# Reviewing a nanobody against a Maricaulaceae Omp19-domain protein

The binder covers a surface made of the target's N-terminal loop and a set of strands, where exposed hydrophobic side chains lie near several arginines and a glutamate. The target is an alkaline proteinase inhibitor/outer membrane lipoprotein Omp19 domain-containing protein from Maricaulaceae, possibly one domain of it. All structures and outcomes here are computed, and none has been checked by experiment.

Target sequence: MVRISGMVSPVRADQITGTWHAGMCELTLSGDGLQGEAAVSGECPPGLDAVSGWVIEAEHRARLSLADQNGNELWAGIYTRTGLLSGIAAGSGALEFAR

Starting nanobody: QVQLQESGGGLVQAGGSLRLSCAASGNTSIIKEMGWYRQAPGKERELVASIDRDGDTDYADSVKGRFTISRDNAKNTVYLQMNSLKPEDTAVYYCAALLDVGKLTFAEARKGLGYWGQGTQVTVSS

In silico complex, binder last:
Amino acid sequence: MVRISGMVSPVRADQITGTWHAGMCELTLSGDGLQGEAAVSGECPPGLDAVSGWVIEAEHRARLSLADQNGNELWAGIYTRTGLLSGIAAGSGALEFAR
Amino acid sequence: QVQLQESGGGLVQAGGSLRLSCAASGNTSIIKEMGWYRQAPGKERELVASIDRDGDTDYADSVKGRFTISRDNAKNTVYLQMNSLKPEDTAVYYCAALLDVGKLTFAEARKGLGYWGQGTQVTVSS
């Protein structure tokens, strides 16, 4: 059986902006280019309350991070070919967002 | 750290075949999926083929039926058999590995969730 790969692809802002969910945690990304604003609401894993921005790695554009207002990374991950934000949160381990 | 080394590229006439190899070394137990990307001059890098830990494969539409990816788990090596090559297949081919997010610490994930090899040139003459 052949299935769609989850391999890393270059990511653009228009693919990731909008609203995402991880259980009761809601993540909203806005902006364009390689960085923008992020906000969380609802019941989010420890440490994500401080999320205020997102960044796409300039080289290869394969890595997405969420950060607080001081630039401290709180989550690092990828945008998968299956349409998920799959990554790891600093305080809570594996954390995946879906639409 | 994971390191990837590609080999097997070269010059071939249209209609010919090549077999690429990619050996993984370092912390290979954390690799979830491996694959091949290619980048032609002036174009973005594109996924060509991938194979996961269970042996499930995926292919770009442009290579289906012509390219076959396979894996030798004992050697931590993946292969790309490229048949019926066309001039438009000319590119630098990069081996890539996607790490298993569930096996990483946050510190490791900050360094990247995918690794690339150095690339091997494939040139298909008409």
């Amino acid at each position: 059986m052949v299935r769609i790969s989850g391999m890393v692809s270059p990511v653009r802002a228009d693919q990731i902006t909008g609203t995402w969910h991880a259980g009761m945690c809601e993540l909203t990304l806005s902006g364009d280019g390689l960085q923008g604003e992020a906000a969380v609401s609802g019941e989010c894993p420890p440490g994500l309350d401080a999320v205020s921005g997102w960044v796409i790695e300039a080289e290869h554009r394969a890595r997405l991070s969420l950060a607080d207002q001081n630039g401290n990374e709180l989550w690092a991950g990828i945008y998968t070919r299956t349409g998920l934000l799959s990554g790891i949160a600093a305080g809570s381990g594996a954390l995946e967002f879906a639409r | 750290q994971v390191q990837l080394q590609e080999s097997g590229g070269g010059l071939v006439q249209a209609g010919g075949s090549l077999r690429l190899s990619c050996a993984a070394s370092g912390n290979t137990s954390i690799i979830k999926e491996m694959g091949w990307y290619r980048q032609a001059p002036g174009k973005e890098r594109e996924l060509v083929a991938s194979i996961d830990r269970d042996g499930d494969t995926d292919y770009a539409d442009s290579v289906k039926g012509r390219f076959t990816i396979s894996r030798d788990n004992a050697k931590n090596t993946v292969y790309l058999q490229m048949n019926s090559l066309k001039p438009e297949d000319t590119a630098v081919y990069y081996c890539a590995a996607l790490l298993d997010v569930g096996k990483l610490t946050f510190a490791e994930a900050r360094k990247g969730l995918g690794y690339w090899g150095q690339g091997t040139q494939v040139t298909v003459s008409s």

Numbering is sequential along each chain, without an antibody scheme. Every swap is in the binder and is made on the running best, initially the starting nanobody.

## 1. E33R/G112E

Glu33 in CDR1 rests against target Met7, and Gly112 in CDR3 grazes target Arg63. The variant is predicted to engage the target less strongly than the running best does. It has no reliable pose, though a positive charge at 33 may suit this arginine-bearing surface poorly.

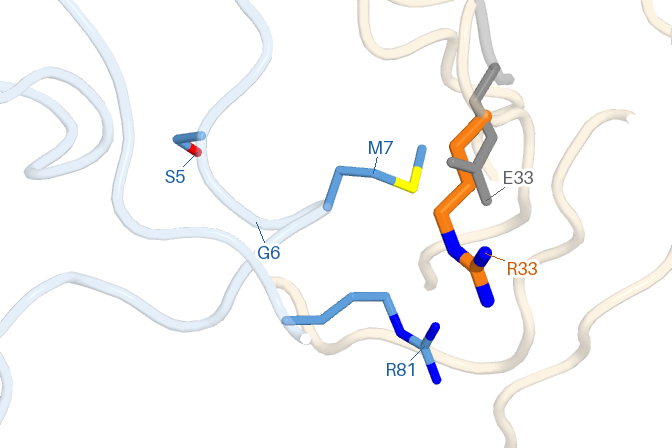
E33R near target Gly6, Met7 and Arg81, with the old side chain gray, the new one orange and target residues blue. Each close-up shows one of several predicted models, with close polar atoms joined by dashes; some don't hold up in repeat predictions, and the text doesn't count them.

## 2. D58N/L113S

Asp58 in CDR2 forms a salt bridge with target Arg81, while Leu113 in CDR3 covers target Gly77 and Ile78. By the model's reckoning, this variant is a weaker binder than the running best. Its placement is uncertain, and either the lost charge or the lost hydrophobic cover could be responsible.

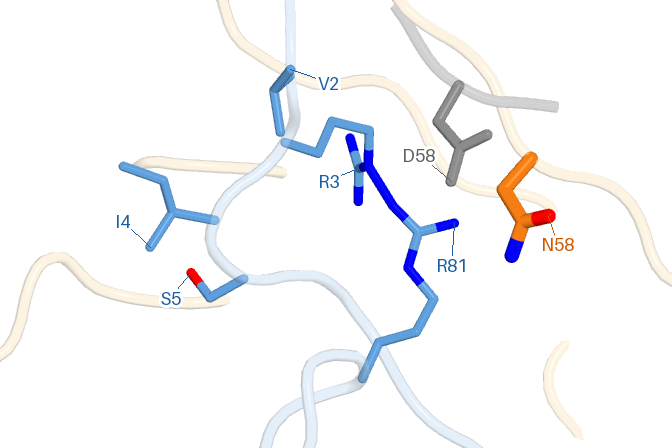
D58N with target Arg3, Ile4 and Arg81.

## 3. D52Y/F106I

Asp52 in CDR2 pairs with target Arg3. Phe106 in CDR3 spans target Glu73 to Trp75 and Ile88 to Ala90. With these swaps, engagement will likely be severely impaired. No dependable pose emerges; isoleucine probably cannot cover what the flat ring does, but the salt bridge is also removed.

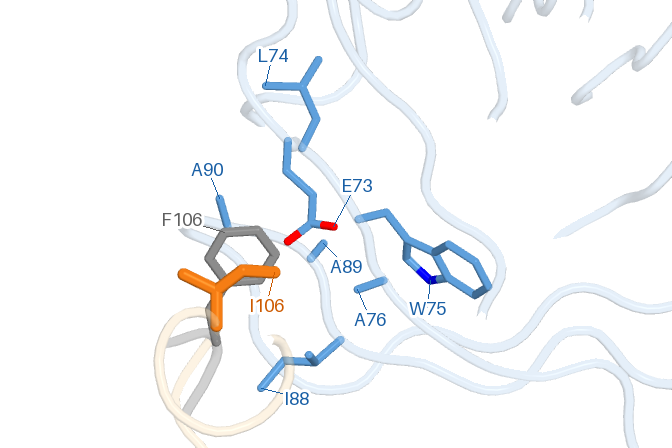
F106I with target Glu73, Trp75 and Ile88.

## 4. L104M/A109S

In CDR3, Leu104 brushes target Ile88 and Ala109 sits against it. The variant is expected to engage less strongly than the running best. The model cannot place it firmly, but serine's hydroxyl may be unwelcome beside a hydrophobic side chain.

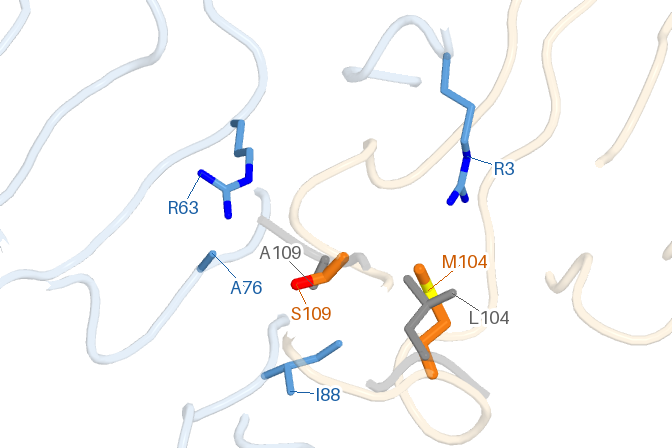
A109S and L104M with target Arg63, Ala76 and Ile88.

## 5. F106I/G112L

Phe106 lies across the patch around target Trp75 and Ile88, and Gly112 just reaches target Arg63. The model rates this variant a much weaker binder than the running best. Its pose is unresolved. Two large losses now share F106I, which points toward the ring without isolating it.

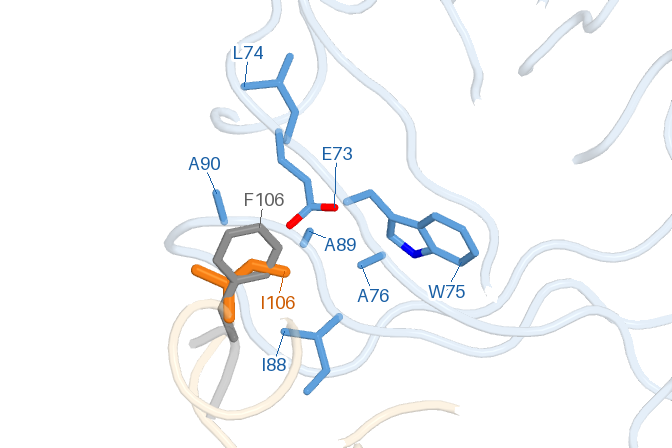
F106I with target Leu74, Trp75, Ile88 and Ala90.

## 6. D54H/A109L

Asp54 in CDR2 has no steady partner, while Ala109 meets target Ile88. If the binder takes on both swaps, its engagement will likely suffer greatly. There is no trustworthy pose, but leucine may overfill a space suited to alanine. The starting nanobody remains the running best.

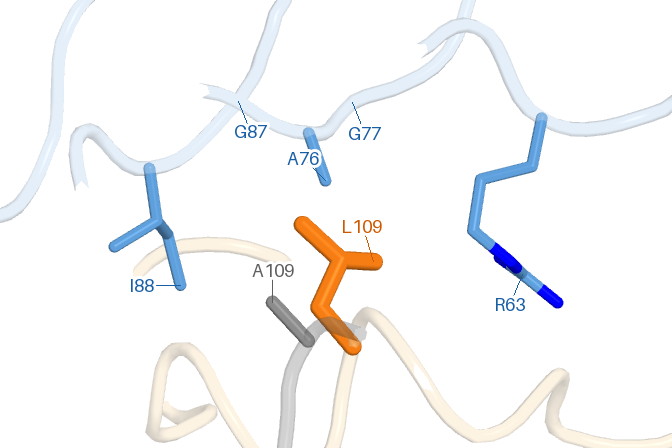
A109L with target Ala76, Gly77 and Ile88.

## 7. D52N/L98W/G114A

Asp52 bridges to target Arg3. In CDR3, Leu98 touches target Met7 and Gly114 has no stable contact. This variant is predicted to engage more strongly than the running best, and it is carried forward.

The pose shifts. Asn52 now lies against target Ile4, Trp98 covers Gly6 and Met7, and Ala114 also reaches Met7. Binder Glu33 gains a hydrogen bond to the target's Gly6 backbone, framework Arg45 gains one to target His60, and Leu113 extends to target Ala76. Fuller burial of Met7 plausibly outweighs the lost salt bridge, though no single swap can take the credit.

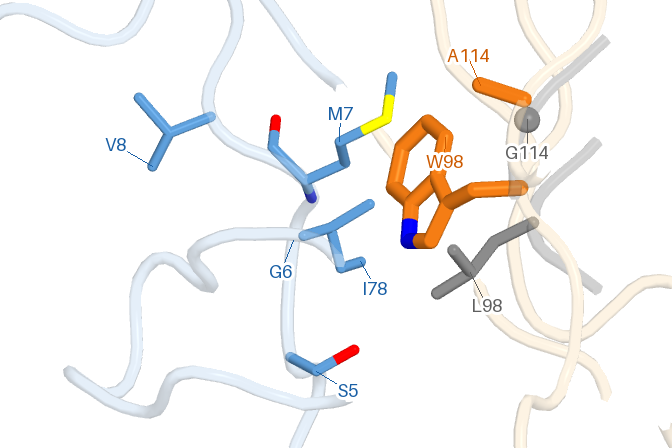
L98W and G114A with target Gly6, Met7 and Ile78.

## 8. N52D/W98F/R110D

Asn52 touches target Ile4, and Trp98 covers Gly6 and Met7. Arg110 in CDR3 makes a salt bridge with target Glu73 and a backbone hydrogen bond with Arg63. By the model's reckoning, the variant is a far weaker binder than the running best. No pose is convincing, but Asp110 would plausibly repel Glu73.

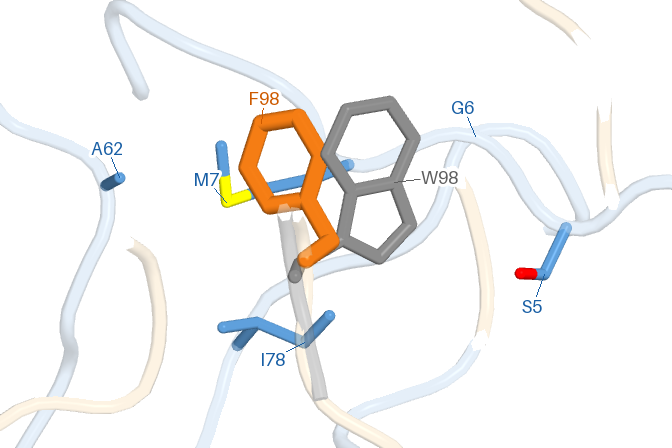
W98F, laid onto the earlier design's pose, with target Gly6, Met7 and Ile78.

## 9. I51T/L113D

Ile51 in CDR2 skims target Ile4, while Leu113 covers target Ala76, Gly77 and Ile78. With these swaps, engagement will likely fall sharply. The binder's position is uncertain; burying aspartate against a nonpolar patch is the likelier cost.

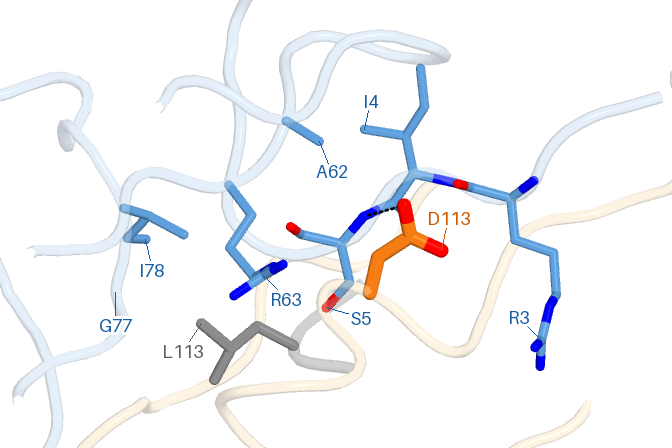
L113D with target Arg63, Gly77 and Ile78.

## 10. N52D/W98F/G102R

Asn52 meets target Ile4, Trp98 lies over Gly6 and Met7, and Gly102 in CDR3 has no regular partner. The variant is predicted to engage less strongly than the running best.

Asp52 keeps the Ile4 contact, Phe98 touches Gly6, Met7 and Ile78, and Arg102 reaches target Ala94. Binder Glu33 and Ser50 gain polar links to target Arg81, but Glu33 loses its packing and hydrogen bonds with target Ser5. That looser hold on the N-terminal loop may outweigh the gains. The milder loss than in design 8 also suggests that R110D is costly.

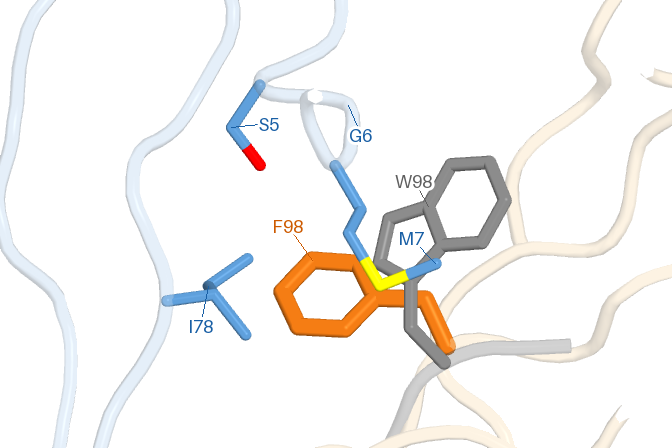
W98F with target Ser5, Gly6, Met7 and Ile78.

## 11. W98E/V101A/L113F

These CDR3 positions all make nonpolar contacts with the target: Trp98 with Gly6 and Met7, Val101 with Gly87 and Ile88, and Leu113 with Ala76 to Ile78. The model judges the variant a much weaker binder than the running best. It finds no settled pose. A charge beside Met7, less cover for Ile88 and a bulky ring at 113 could each contribute.

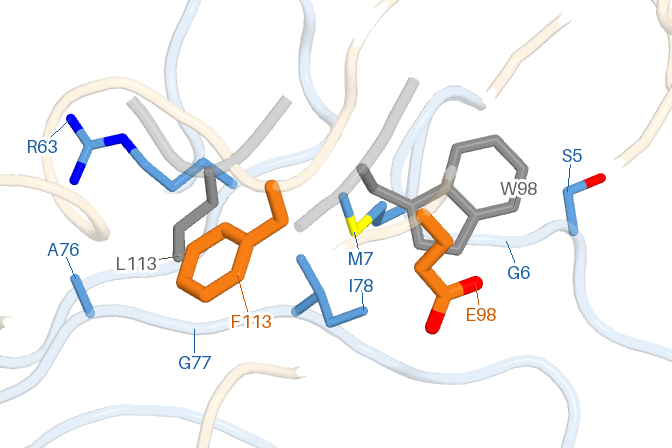
L113F and W98E with target Met7, Ala76 and Ile78.

## 12. S50R/T57I/L113E

In CDR2, Ser50 lightly touches target Ile4 and Arg81, and Thr57 grazes Ile4. Leu113 covers target Ala76 to Ile78. If the binder takes on these swaps, engagement will likely be badly impaired. The pose is unreliable, but Glu113 would put another acid on the nonpolar patch, and Arg50 may repel Arg81.

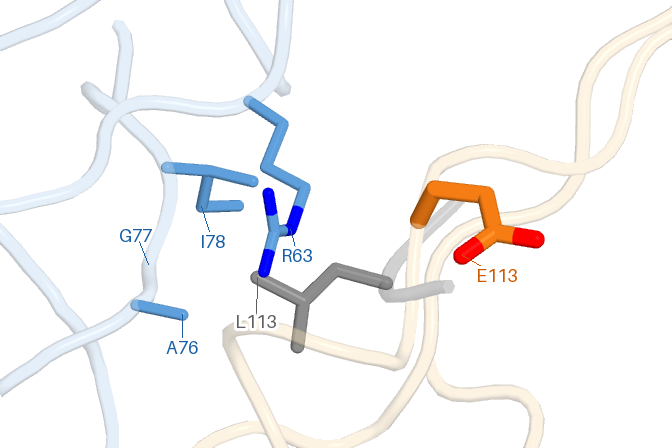
L113E, laid onto the earlier design's pose, with target Ala76, Gly77 and Ile78.

## 13. D58S/R110W

Asp58 touches target Ile4 and pairs with Arg81. Arg110 pairs with target Glu73 and has a backbone hydrogen bond with Arg63. The variant is expected to engage less strongly than the running best.

Ser58 keeps Ile4 and hydrogen-bonds to Arg81; Trp110 keeps the backbone bond and leans on Glu73. Both salt bridges are gone, however, and binder Phe106 loses target Glu73, Leu74 and Trp75. A new hydrogen bond from Trp98 to target Ser5 apparently cannot compensate.

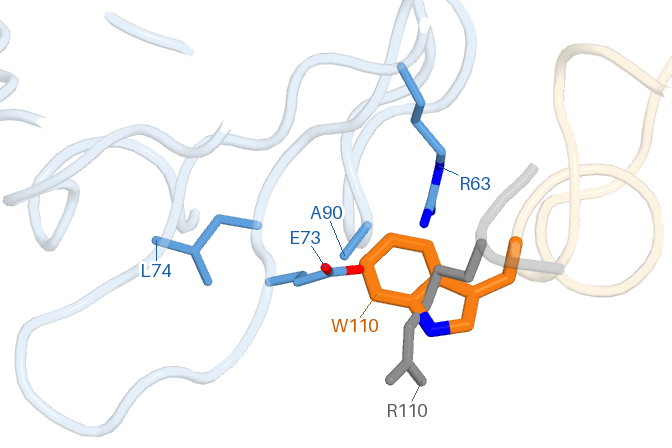
R110W with target Arg63, Glu73 and Leu74.

## 14. Y59D/G102R

Tyr59 in CDR2 only brushes target Arg81, and Gly102 has no lasting contact. By the model's reckoning, this variant is a stronger binder than the running best, and it replaces design 7.

Asp59 has no steady partner and Arg102 just reaches target Ala94, so the contacts do not explain the gain. G102R also appears in the weaker design 10 and cannot be credited alone.

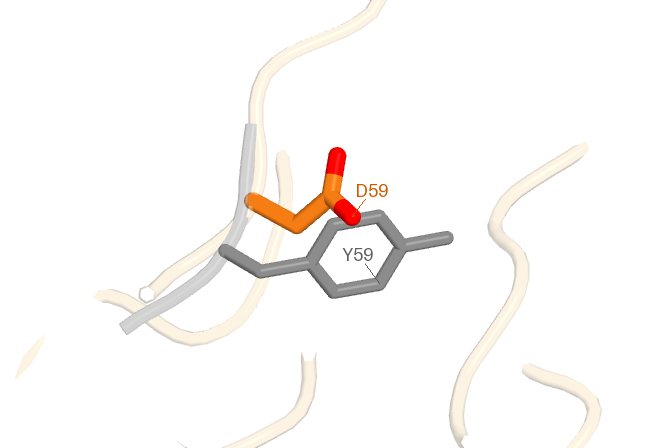
Y59D, with no target residue close enough to be drawn.

## 15. S50F/T105F/F106I

Ser50 skims target Ile4 and Gly6, Thr105 in CDR3 grazes target Ile88, and Phe106 spans Glu73 to Trp75 and Ile88 to Ala90. With these swaps, engagement will likely be greatly reduced.

Phe50 settles against Ile4 and Gly6, Phe105 stays marginal, and binder Leu113 gains target Ile78. But Ile106 misses target Leu74 and Ala89, and binder Ala109 loses Ile88. The branched side chain seems to seat CDR3 less well than the ring does.

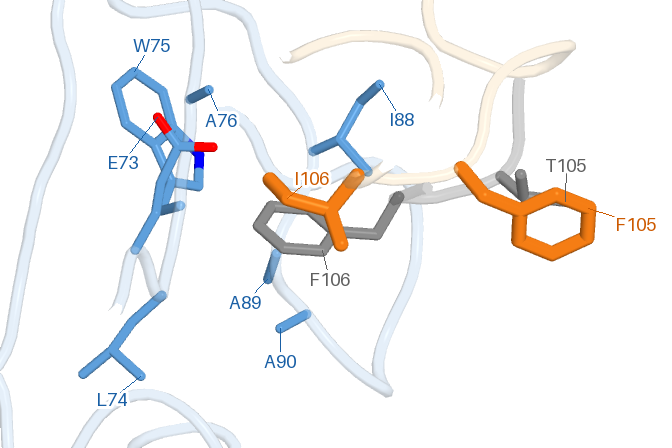
F106I and T105F with target Leu74, Trp75, Ile88 and Ala89.

## 16. S50G/N52K/V101N

Ser50 lightly touches target Ile4 and Gly6, Asn52 grazes Val2 and Ile4, and Val101 rests on Gly87 and Ile88. The variant is predicted to engage far less strongly than the running best. It cannot be placed with confidence. Asn101 may suit its nonpolar neighbors poorly, and Lys52 may be disfavored near target Arg3.

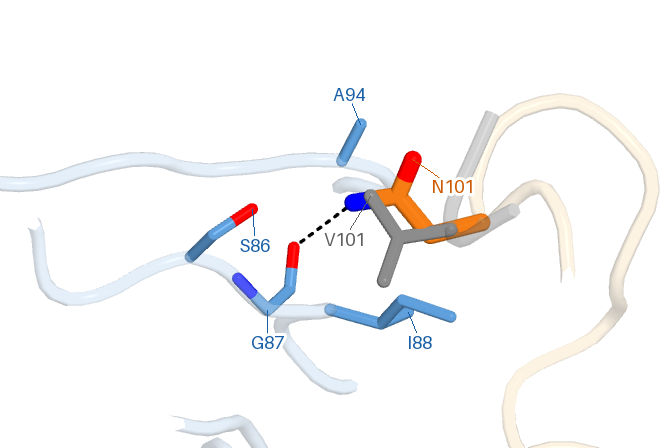
V101N with target Gly87, Ile88 and Ala94.

## 17. N52D/W98L/R102S

Asn52 brushes target Val2 and Ile4, Trp98 covers Gly6, Met7 and Ile78, and Arg102 grazes Ala94. The model rates this variant a weaker binder than the running best.

Asp52 and Ser102 have no steady partners, and Leu98 keeps Met7 and Ile78 but misses Gly6. Binder Ser50 gains a hydrogen bond to target Arg3, while Glu33 loses target Ile4 and Ser5. As in design 10, Asp52 with a smaller residue at 98 appears to loosen the hold on the N-terminal loop.

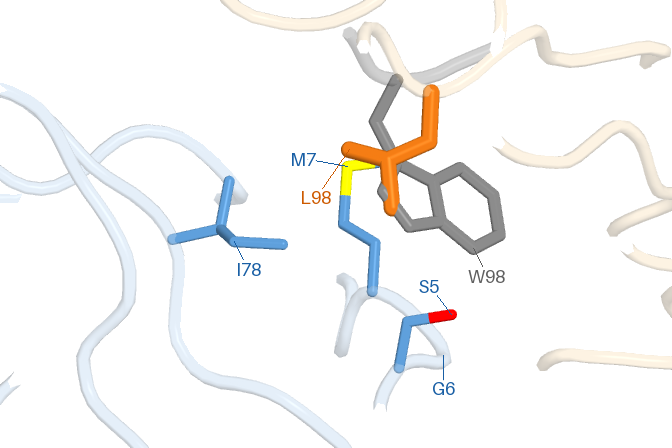
W98L with target Ser5, Gly6, Met7 and Ile78.

## What this target wants

The overall best is design 14, carrying D52N/Y59D/L98W/G102R/G114A. It is predicted to bind far better than the starting nanobody, with moderate confidence in the modelled interface.

Final sequence: QVQLQESGGGLVQAGGSLRLSCAASGNTSIIKEMGWYRQAPGKERELVASINRDGDTDDADSVKGRFTISRDNAKNTVYLQMNSLKPEDTAVYYCAAWLDVRKLTFAEARKGLAYWGQGTQVTVSS

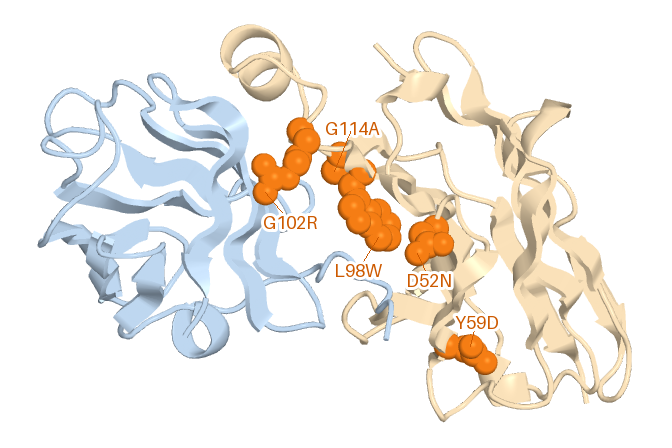
The final complex, with the target pale blue, the binder pale orange and side chains that differ from the start as orange spheres.

The predictions favor enclosing target Met7 with binder Trp98, Ala114 and framework Tyr37 and Trp116, while Glu33 hydrogen-bonds to target Ser5 and Gly6. Asn52 and Trp98 are best kept together, since their effects are never separated.

On the strands, they favor a broad aromatic ring at 106, compact nonpolar Val101 and Ala109 against target Ile88, and Leu113 over target Ala76 and Gly77. Complementary charges complete the interface: binder Asp58 with target Arg81, Arg110 with Glu73, and framework Glu44 with Arg61.

Every swap is tested in combination, so the cautions are inferences. The predictions argue against isoleucine at 106, acids at 98, 110 or 113, polar residues at 101 or 109, extra bulk at 109, and new positive charges at 33, 50 or 52.